Designing a minibinder for an ArsR-family regulator

The binder covers a largely helical surface on an ArsR-family transcriptional regulator from Arboricoccus pini. This surface joins the target's N-terminal segment to helices near its C-terminus, and it mixes leucines, valines and prolines with several acidic residues.

Target sequence: MPAVLAALSDPTRLALVMVLAEHGEQPWGDFDLRIGKSTFSHHVKVLREAGLLHHRREGTRCWISLRRDLKSGYGEVLAMLLKLAADDPLVAELAATARLPLPA

Starting binder, 88 residues: SPSASDYSEEQLLAMLVLFVAVRQGNRKAVEEARRRLRKLGVSEEMIDKVVAAAEAADPADLGDDDELARRSPRVRDRRLFIKFLESQ

The predicted pose of the binder on its target:
């Protein structure tokens, strides 16, 4: 199973990718998870290992973003999937409540 | 018959997009996904198989033990797509 299909098979991870696609780079922060019952760090790890996230450390703060060097065709297909995922009421709810502690 | 290992990640993701678009009845997204798959070199035969599989997919085939699939139509559609791929 390609890692990208597995990584995008969870509504929490879909919501996280949608938030990053819409709002750009976000702080990892203290990671008091506001989304789902799964640990936030586990979801970030899964997405990073699938090649979807970039992780940047700045002093004591960490930042996550979508990788901007995604190939043009792949990035366009991902955007199509995210647009279709926005209709899912669970994904939409998670995206609304998964907003990180401070807006970018 | 080709298997999931015969396709690139971009091809598989585009097939998933097509599958989901058909499940949603989103005709505009269906046509865009078909166009993308053709550009990626996926045969019309496989494209038609994906569409037929999405139209015929029965959530009962997943069983009731996947709570996320029950609560999330998009997770359910992805699980059904994976099941289709495994049957190829």
């Amino acid at each position: 199973m390609p890692a990208v299909l597995a990584a995008l098979s969870d509504p929490t991870r879909l919501a996280l990718v949608m938030v990053l696609a819409e709002h750009g780079e976000q702080p990892w922060g203290d990671f008091d998870l506001r989304i789902g019952k799964s640990t936030f760090s586990h979801h970030v790890k899964v997405l990073r290992e699938a090649g979807l996230l970039h992780h940047r450390r700045e002093g004591t703060r960490c930042w996550i973003s979508l990788r901007r060097d995604l190939k043009s065709g792949y990035g366009e297909v991902l955007a199509m999937l995210l647009k279709l995922a926005a209709d899912d009421p669970l994904v939409a709810e998670l995206a609304a409540t998964a907003r990180l502690p401070l807006p970018a | 018959s080709p298997s999931a290992s015969d396709y690139s990640e971009e091809q598989l993701l585009a097939m998933l997009v097509l599958f989901v678009a058909v499940r949603q009845g989103n005709r505009k997204a269906v046509e865009e996904a078909r166009r993308r798959l053709r550009k990626l070199g996926v045969s019309e035969e496989m494209i038609d198989k994906v569409v037929a599989a999405a139209e015929a997919a029965d959530p009962a085939d997943l069983g009731d033990d996947d709570e996320l699939a029950r609560r999330s139509p998009r997770v359910r559609d992805r699980r059904l797509f994976i099941k289709f791929l495994e049957s190829q």

At the start, binder helix 1 lies along the target from G73 to L84 and also meets its N-terminus, while helices 4 and 5 reach the regions around target P11 and D88. Each mutant is compared with the parent, meaning the best design so far, and all mutations are in the binder. Every structure and outcome here is computed rather than measured.

1. Is the Q24->K, L68->A mutant predicted to be the better binder? Yes, it is, and it becomes the parent. In helix 1, K24 still rests against target L84, but trades the glutamine's hydrogen bond to that residue's backbone for a salt bridge with target D87. In helix 4, the smaller A68 keeps the contact with target P11. The new charge pair may help, but neither mutation is tested alone.

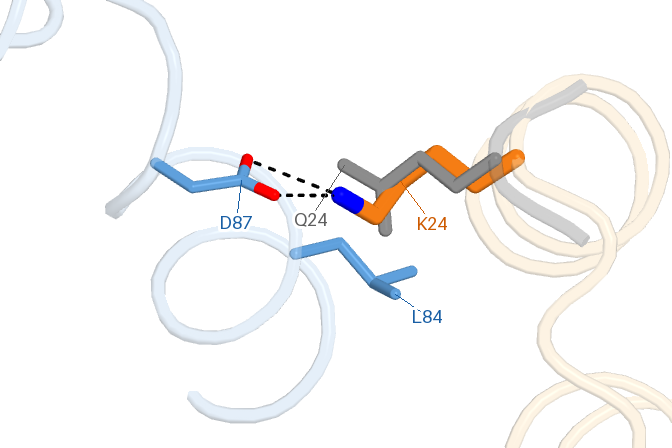
Q24->K beside target L84 and D87, with the old side chain in gray, the new one in orange and target residues in blue. These views use one predicted model apiece and draw its polar contacts as dashes; the text counts only contacts that most of the models share.

2. Would S72->L hurt the binder's grip on the target? Yes, predicted binding is far weaker, and the parent stays. S72 sits in the loop before helix 5, where it hydrogen-bonds to target D88 and touches target L90. The mutant has no reliably modelled position on the target. Leucine is bulkier and lacks the hydroxyl, so the loop probably needs a small side chain that can pair with the aspartate.

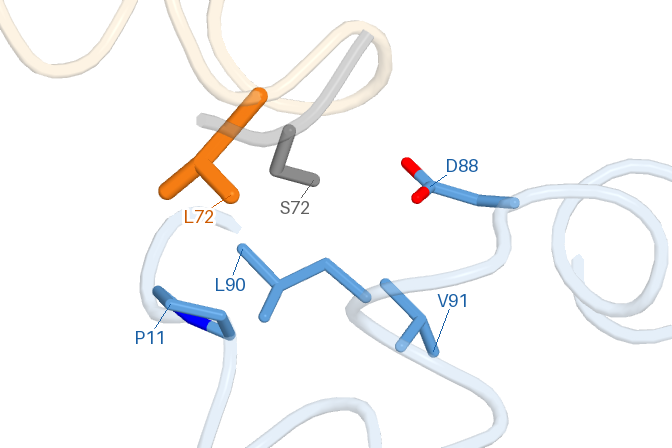
S72->L with target P11, D88, L90 and V91.

3. What does V17->M do to binding strength? Predicted strength drops sharply, so valine is kept. In the parent, V17 of helix 1 nestles against target M80 and L81; with methionine, no convincing complex emerges. Both residues are hydrophobic, which suggests a problem of shape: a long, flexible chain may not fit where a short, branched one does.

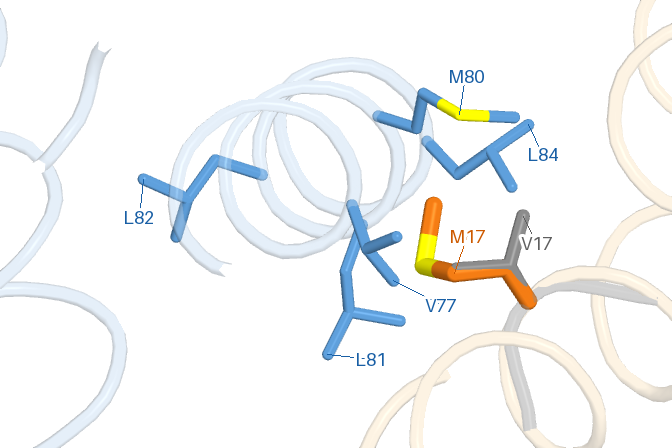
V17->M laid onto the parent's pose, among target V77, M80, L81 and L84.

4. If we make E9->K and L16->I, do we lose affinity? Yes, predicted affinity falls steeply, and the pair is dropped. In the parent's helix 1, E9 touches target V4 and L16 touches target L81, but the mutant cannot be placed with confidence. Either the charge reversal or the altered branching could disturb this helix's fit, and this mutant cannot separate them.

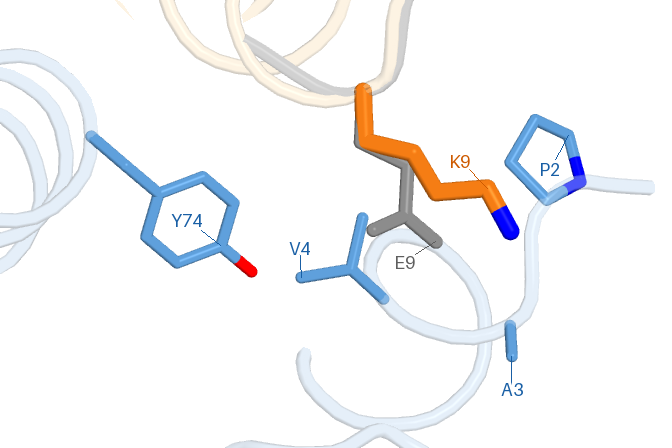
E9->K laid onto the parent's pose, near target P2, A3, V4 and Y74.

5. Is M15->Q predicted to give a better binder? Yes, and it is carried forward. Neither methionine nor glutamine at this helix 1 position keeps up a contact with the target. Elsewhere, binder I82 gains contact with target L5. The benefit may be indirect, through a shift in how the helices sit, but contacts at the mutated site do not explain it.

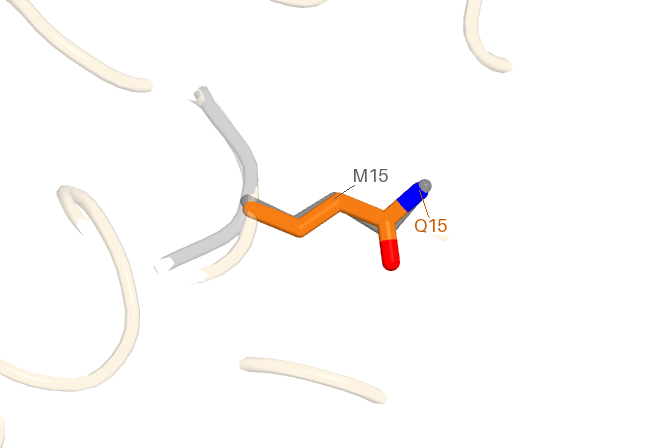
M15->Q, with no target residue close enough to be drawn.

6. Would R74->I together with V75->I loosen the binder's grip? No, the pair is predicted to improve it, and both join the parent. In helix 5, I74 keeps the arginine's contacts with target A85 and D88, including a hydrogen bond to D88 from its own backbone, which needs no polar side chain. I75 stays on target D10 and P11 but loses S9. Binder E9 and P73 gain contacts, while binder R78 loses some. Isoleucine may suit this partly nonpolar patch, though the pair alone does not show which change matters.

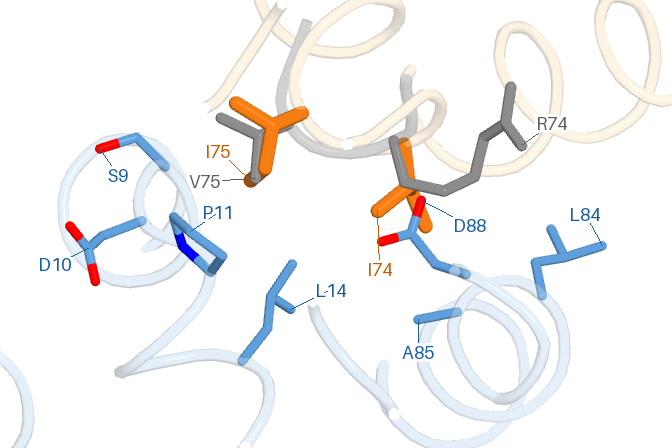
R74->I and V75->I with target S9, D10, P11, L14, A85 and D88.

7. How do A29->G and R36->K affect binding strength? Predicted strength is about the same, and the parent is retained. Both lie in helix 2. Glycine gives up the alanine's glancing contact with target L84. K36 preserves the salt bridge to target E76 and the contact with target V77, so lysine appears able to stand in for arginine.

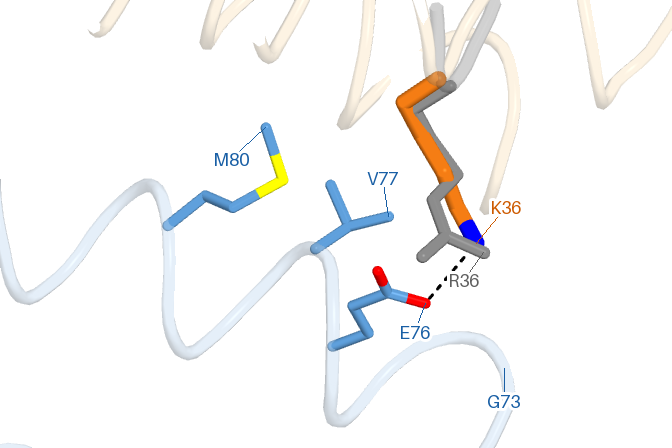
R36->K with target G73, E76, V77 and M80.

8. Do we lose affinity with L13->Y and R79->N? Yes, predicted affinity falls, and neither is kept. L13 in helix 1 lies against target V77 and L78, and tyrosine additionally reaches target V4, L5, L8, Y74 and L81. However, binder L16 loses target L81, and binder R36 loses target V77. Position 79 in helix 5 has no lasting contact in either form. The large ring may crowd its neighbors off the surface, although a cost from N79 cannot be excluded.

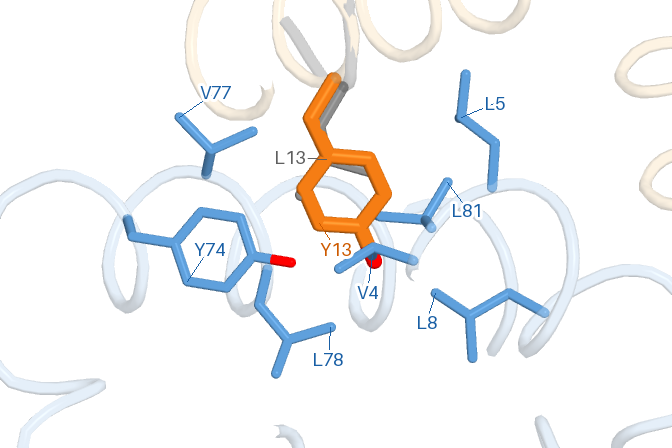
L13->Y among target V4, L5, L8, Y74, V77, L78 and L81.

9. Is the E10->T mutant expected to bind better? No, it is predicted to be comparable, so E10 stays. This helix 1 glutamate touches target G73 and Y74 and hydrogen-bonds to the latter's backbone. Threonine keeps only the packing against Y74, while binder R36 picks up target M80. The hydrogen bond seems dispensable, or its loss is offset.

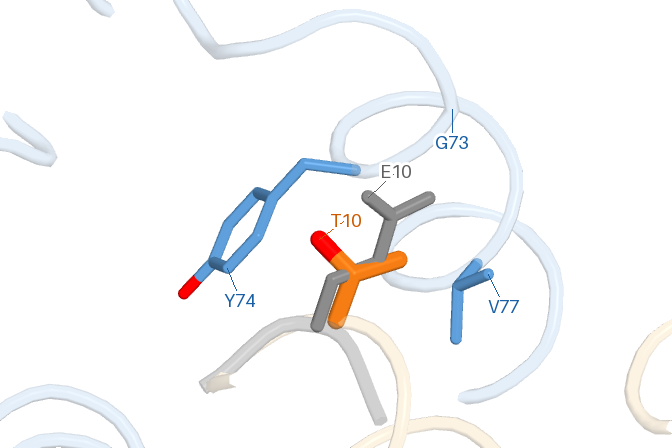
E10->T with target G73, Y74 and V77.

10. Would E9->Y weaken the hold on the target? Yes, modelled binding is weaker, and the mutation is set aside. In the current parent, E9 touches target P2 and hydrogen-bonds to the backbone of target A3 and V4. Tyrosine lies against P2 and V4 without those bonds. Its rigid ring may fit too poorly at the start of this target helix to make up for them.

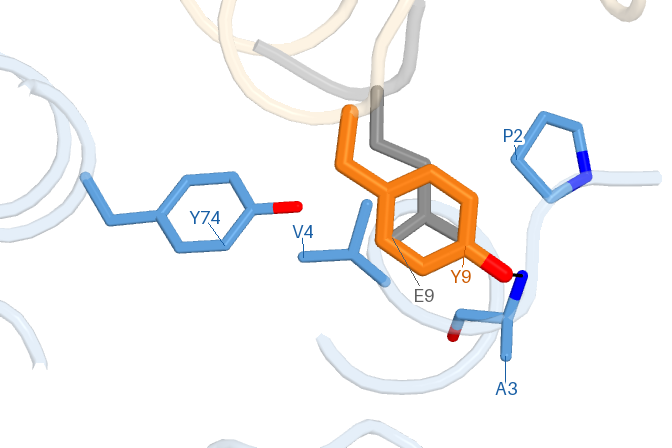
E9->Y with target P2, A3, V4 and Y74.

11. What is the impact of A29->I and R79->I on binding? Computed strength is essentially unaffected, and the parent stands. Where A29 only grazes target L84, isoleucine meets target M80, K83 and L84. Position 79 still makes no stable contact. Binder L16 loses its packing with target L81, and binder R36 with target E76, so gains and losses may cancel.

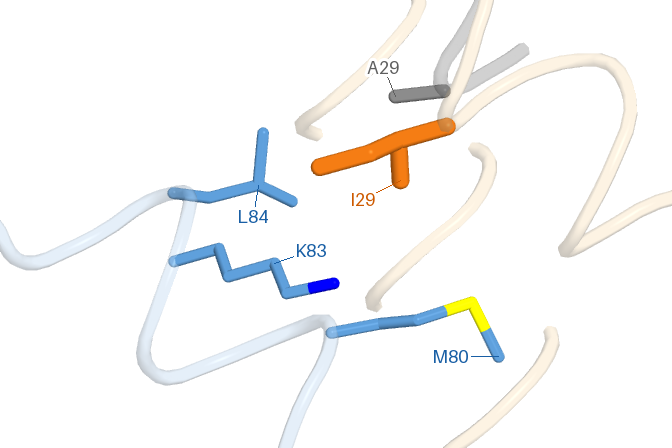
A29->I with target M80, K83 and L84.

12. If we make L13->E and F81->Q, does affinity suffer? Yes, the predicted loss is large, and both are discarded. In the parent, L13 sits against target V77 and L78, while F81 in helix 5 just brushes target L5. No dependable bound arrangement is found for the mutant. Placing a charge among hydrophobic side chains is the likelier cause, though the two mutations are not separated.

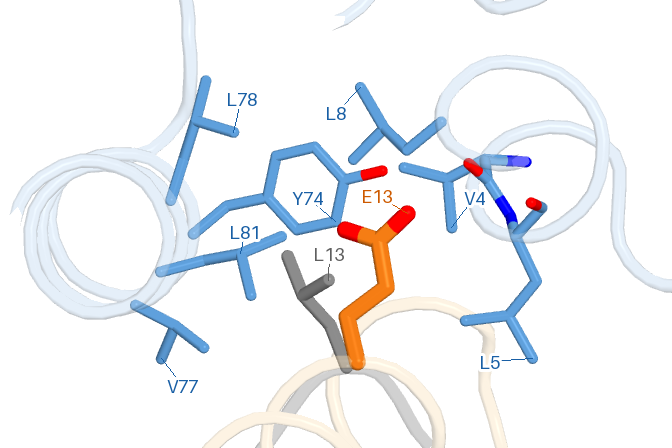
L13->E laid onto the parent's pose, among target L5, Y74, V77, L78 and L81.

13. Is A33->K predicted to improve on the parent? No, it is predicted to bind worse, so alanine remains. In helix 2, lysine turns a marginal contact with target M80 into a fuller one. Despite some other gains, binder E9 loses its contacts with target P2 and A3, and binder K24 loses its salt bridge to target D87. Making room for the longer side chain may shift the binder as a whole.

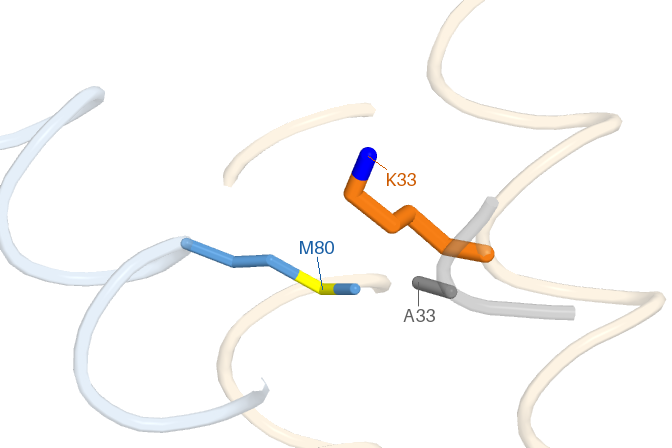
A33->K beside target M80.

14. Would E9->L with L16->I hurt the binder's grip? No, binding is expected to hold steady, and the parent is unchanged. L9 replaces the glutamate's hydrogen bonds to the target backbone with nonpolar contacts to target V4, L5 and Y74. I16 keeps target L5 but loses L81. Since isoleucine is tolerated here, lysine at position 9 becomes the likelier cause of the loss in mutant 4.

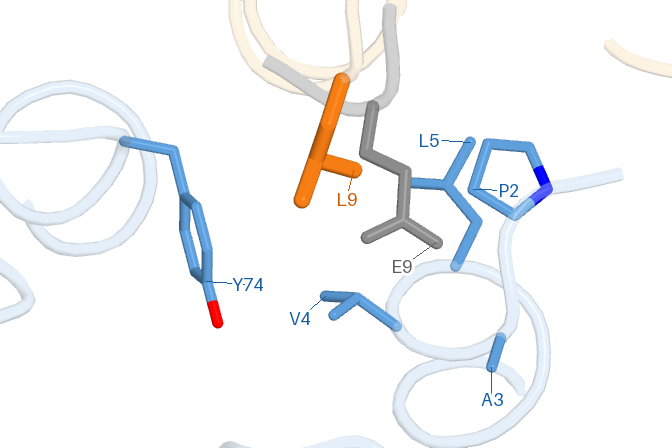
E9->L with target P2, A3, V4, L5 and Y74.

15. How does R36->Q change binding strength? Predicted strength hardly moves, and arginine stays. Glutamine still leans on target V77 from helix 2, but gives up both the packing and the salt bridge with target E76. That charge pair apparently adds little, as is common when water competes for both partners.

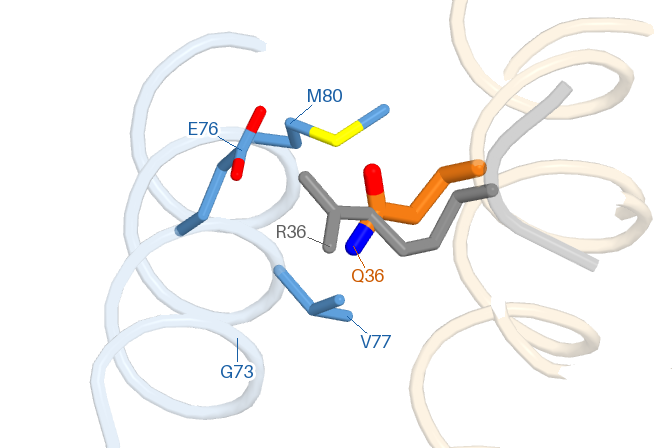
R36->Q with target G73, E76, V77 and M80.

16. Do K24->I and N26->V cost us affinity? No, predicted affinity is kept, though the pair is not adopted. I24 stays against target L84 but loses the hydrogen bond to its backbone and the salt bridge with target D87. In the adjoining loop, V26 touches L84 more lightly than asparagine does. This cautions against crediting the gain in mutant 1 to the salt bridge alone.

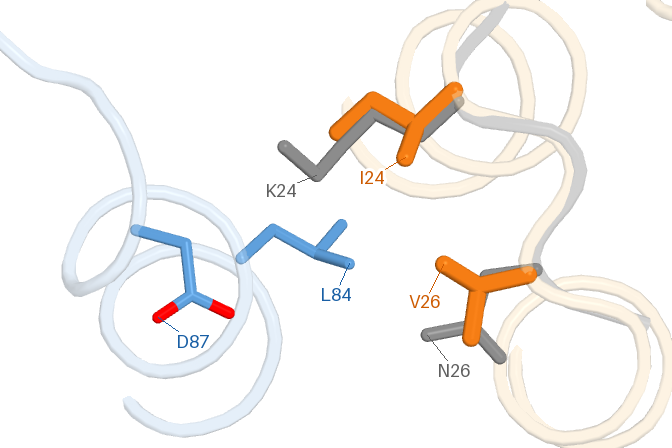
K24->I and N26->V with target L84 and D87.

17. Is the R78->I mutant predicted to be the better binder? Yes, it is, and it becomes the parent. In helix 5, arginine touches target S9 and hydrogen-bonds to the backbone of target L5. Isoleucine gives up that bond and settles against target L8 and S9. Binder I75 now reaches target S9 and L14, and binder R79 bonds to the S9 backbone, although binder E9 and L12 lose contacts. A compact hydrophobic residue probably lets helix 5 sit more snugly.

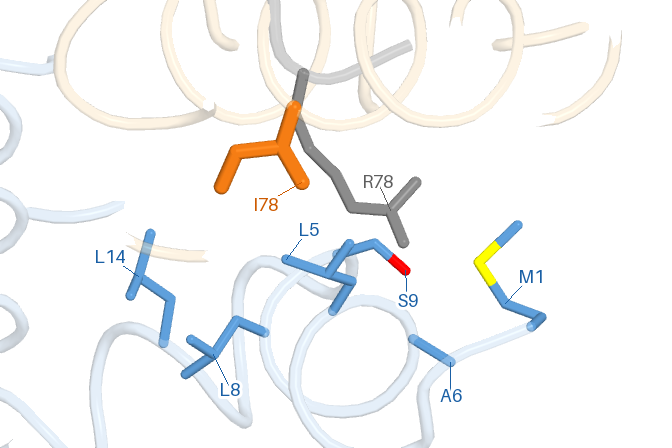
R78->I with target M1, L5, A6, L8, S9 and L14.

18. Would I75->V weaken the binder's hold? No, predicted binding stays about level, and isoleucine is retained. Valine, the original residue at this helix 5 position, keeps target S9, D10 and P11 and loses only L14. This points to R74->I as the main contributor in mutant 6, although binder position 78 has changed in between.

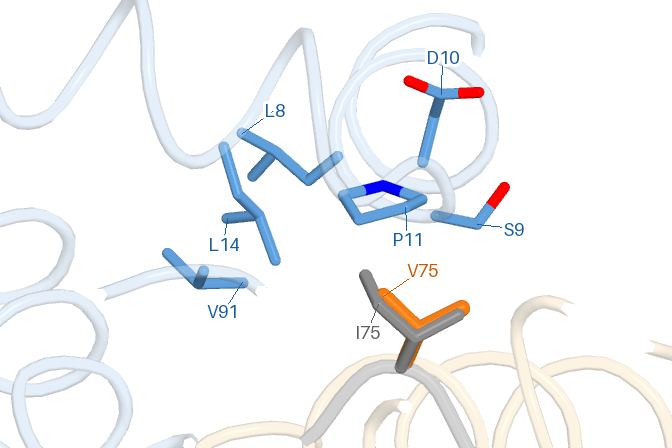
I75->V with target S9, D10, P11 and L14.

The best design overall is mutant 17, which carries M15->Q, Q24->K, L68->A, R74->I, V75->I and R78->I. It is predicted to bind far better than the starting design, and its interface is modelled with confidence.

Final sequence: SPSASDYSEEQLLAQLVLFVAVRKGNRKAVEEARRRLRKLGVSEEMIDKVVAAAEAADPADLGDDDEAARRSPIIRDIRLFIKFLESQ

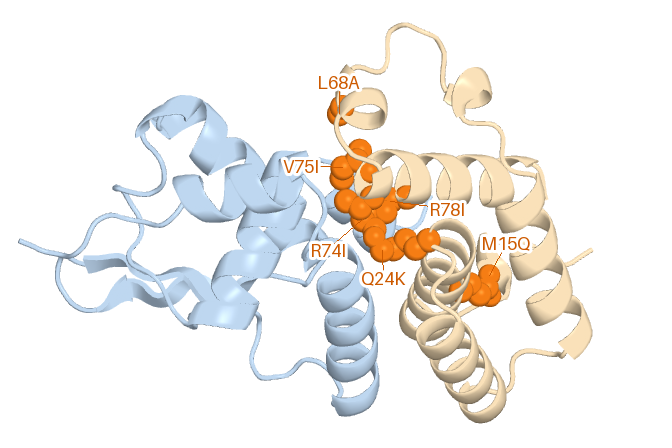
The whole final complex, with the target in pale blue, the binder in pale orange and side chains that differ from the start as orange spheres.

What does this target want from a binder? The predictions favor aliphatic side chains of moderate size along two helices. In helix 1, binder L13, L16, V17 and V20 cover the strip formed by target L5, Y74, V77, L78, M80, L81 and L84. In helix 5, they favor isoleucine over arginine at 78, against target L8 and S9, and probably at 74, against target L14, A85 and D88. Either isoleucine or valine serves at 75. Just before that helix, binder S72 supplies a small hydrogen-bonding partner for target D88. Away from the contact surface, glutamine is preferred to methionine at binder position 15, for reasons that remain unclear.

The predictions are more permissive at binder positions 10, 24 and 36, where polar contacts can be lost with little effect, and position 9 accepts glutamate or, alongside I16, leucine. They disfavor methionine at 17, leucine at 72, lysine at 33 and tyrosine at 9. On the less certain evidence of paired mutations, they also disfavor lysine at 9 and tyrosine or glutamate at 13. On this surface, a side chain that fits without displacing its neighbors appears to matter more than one that simply touches more of the target.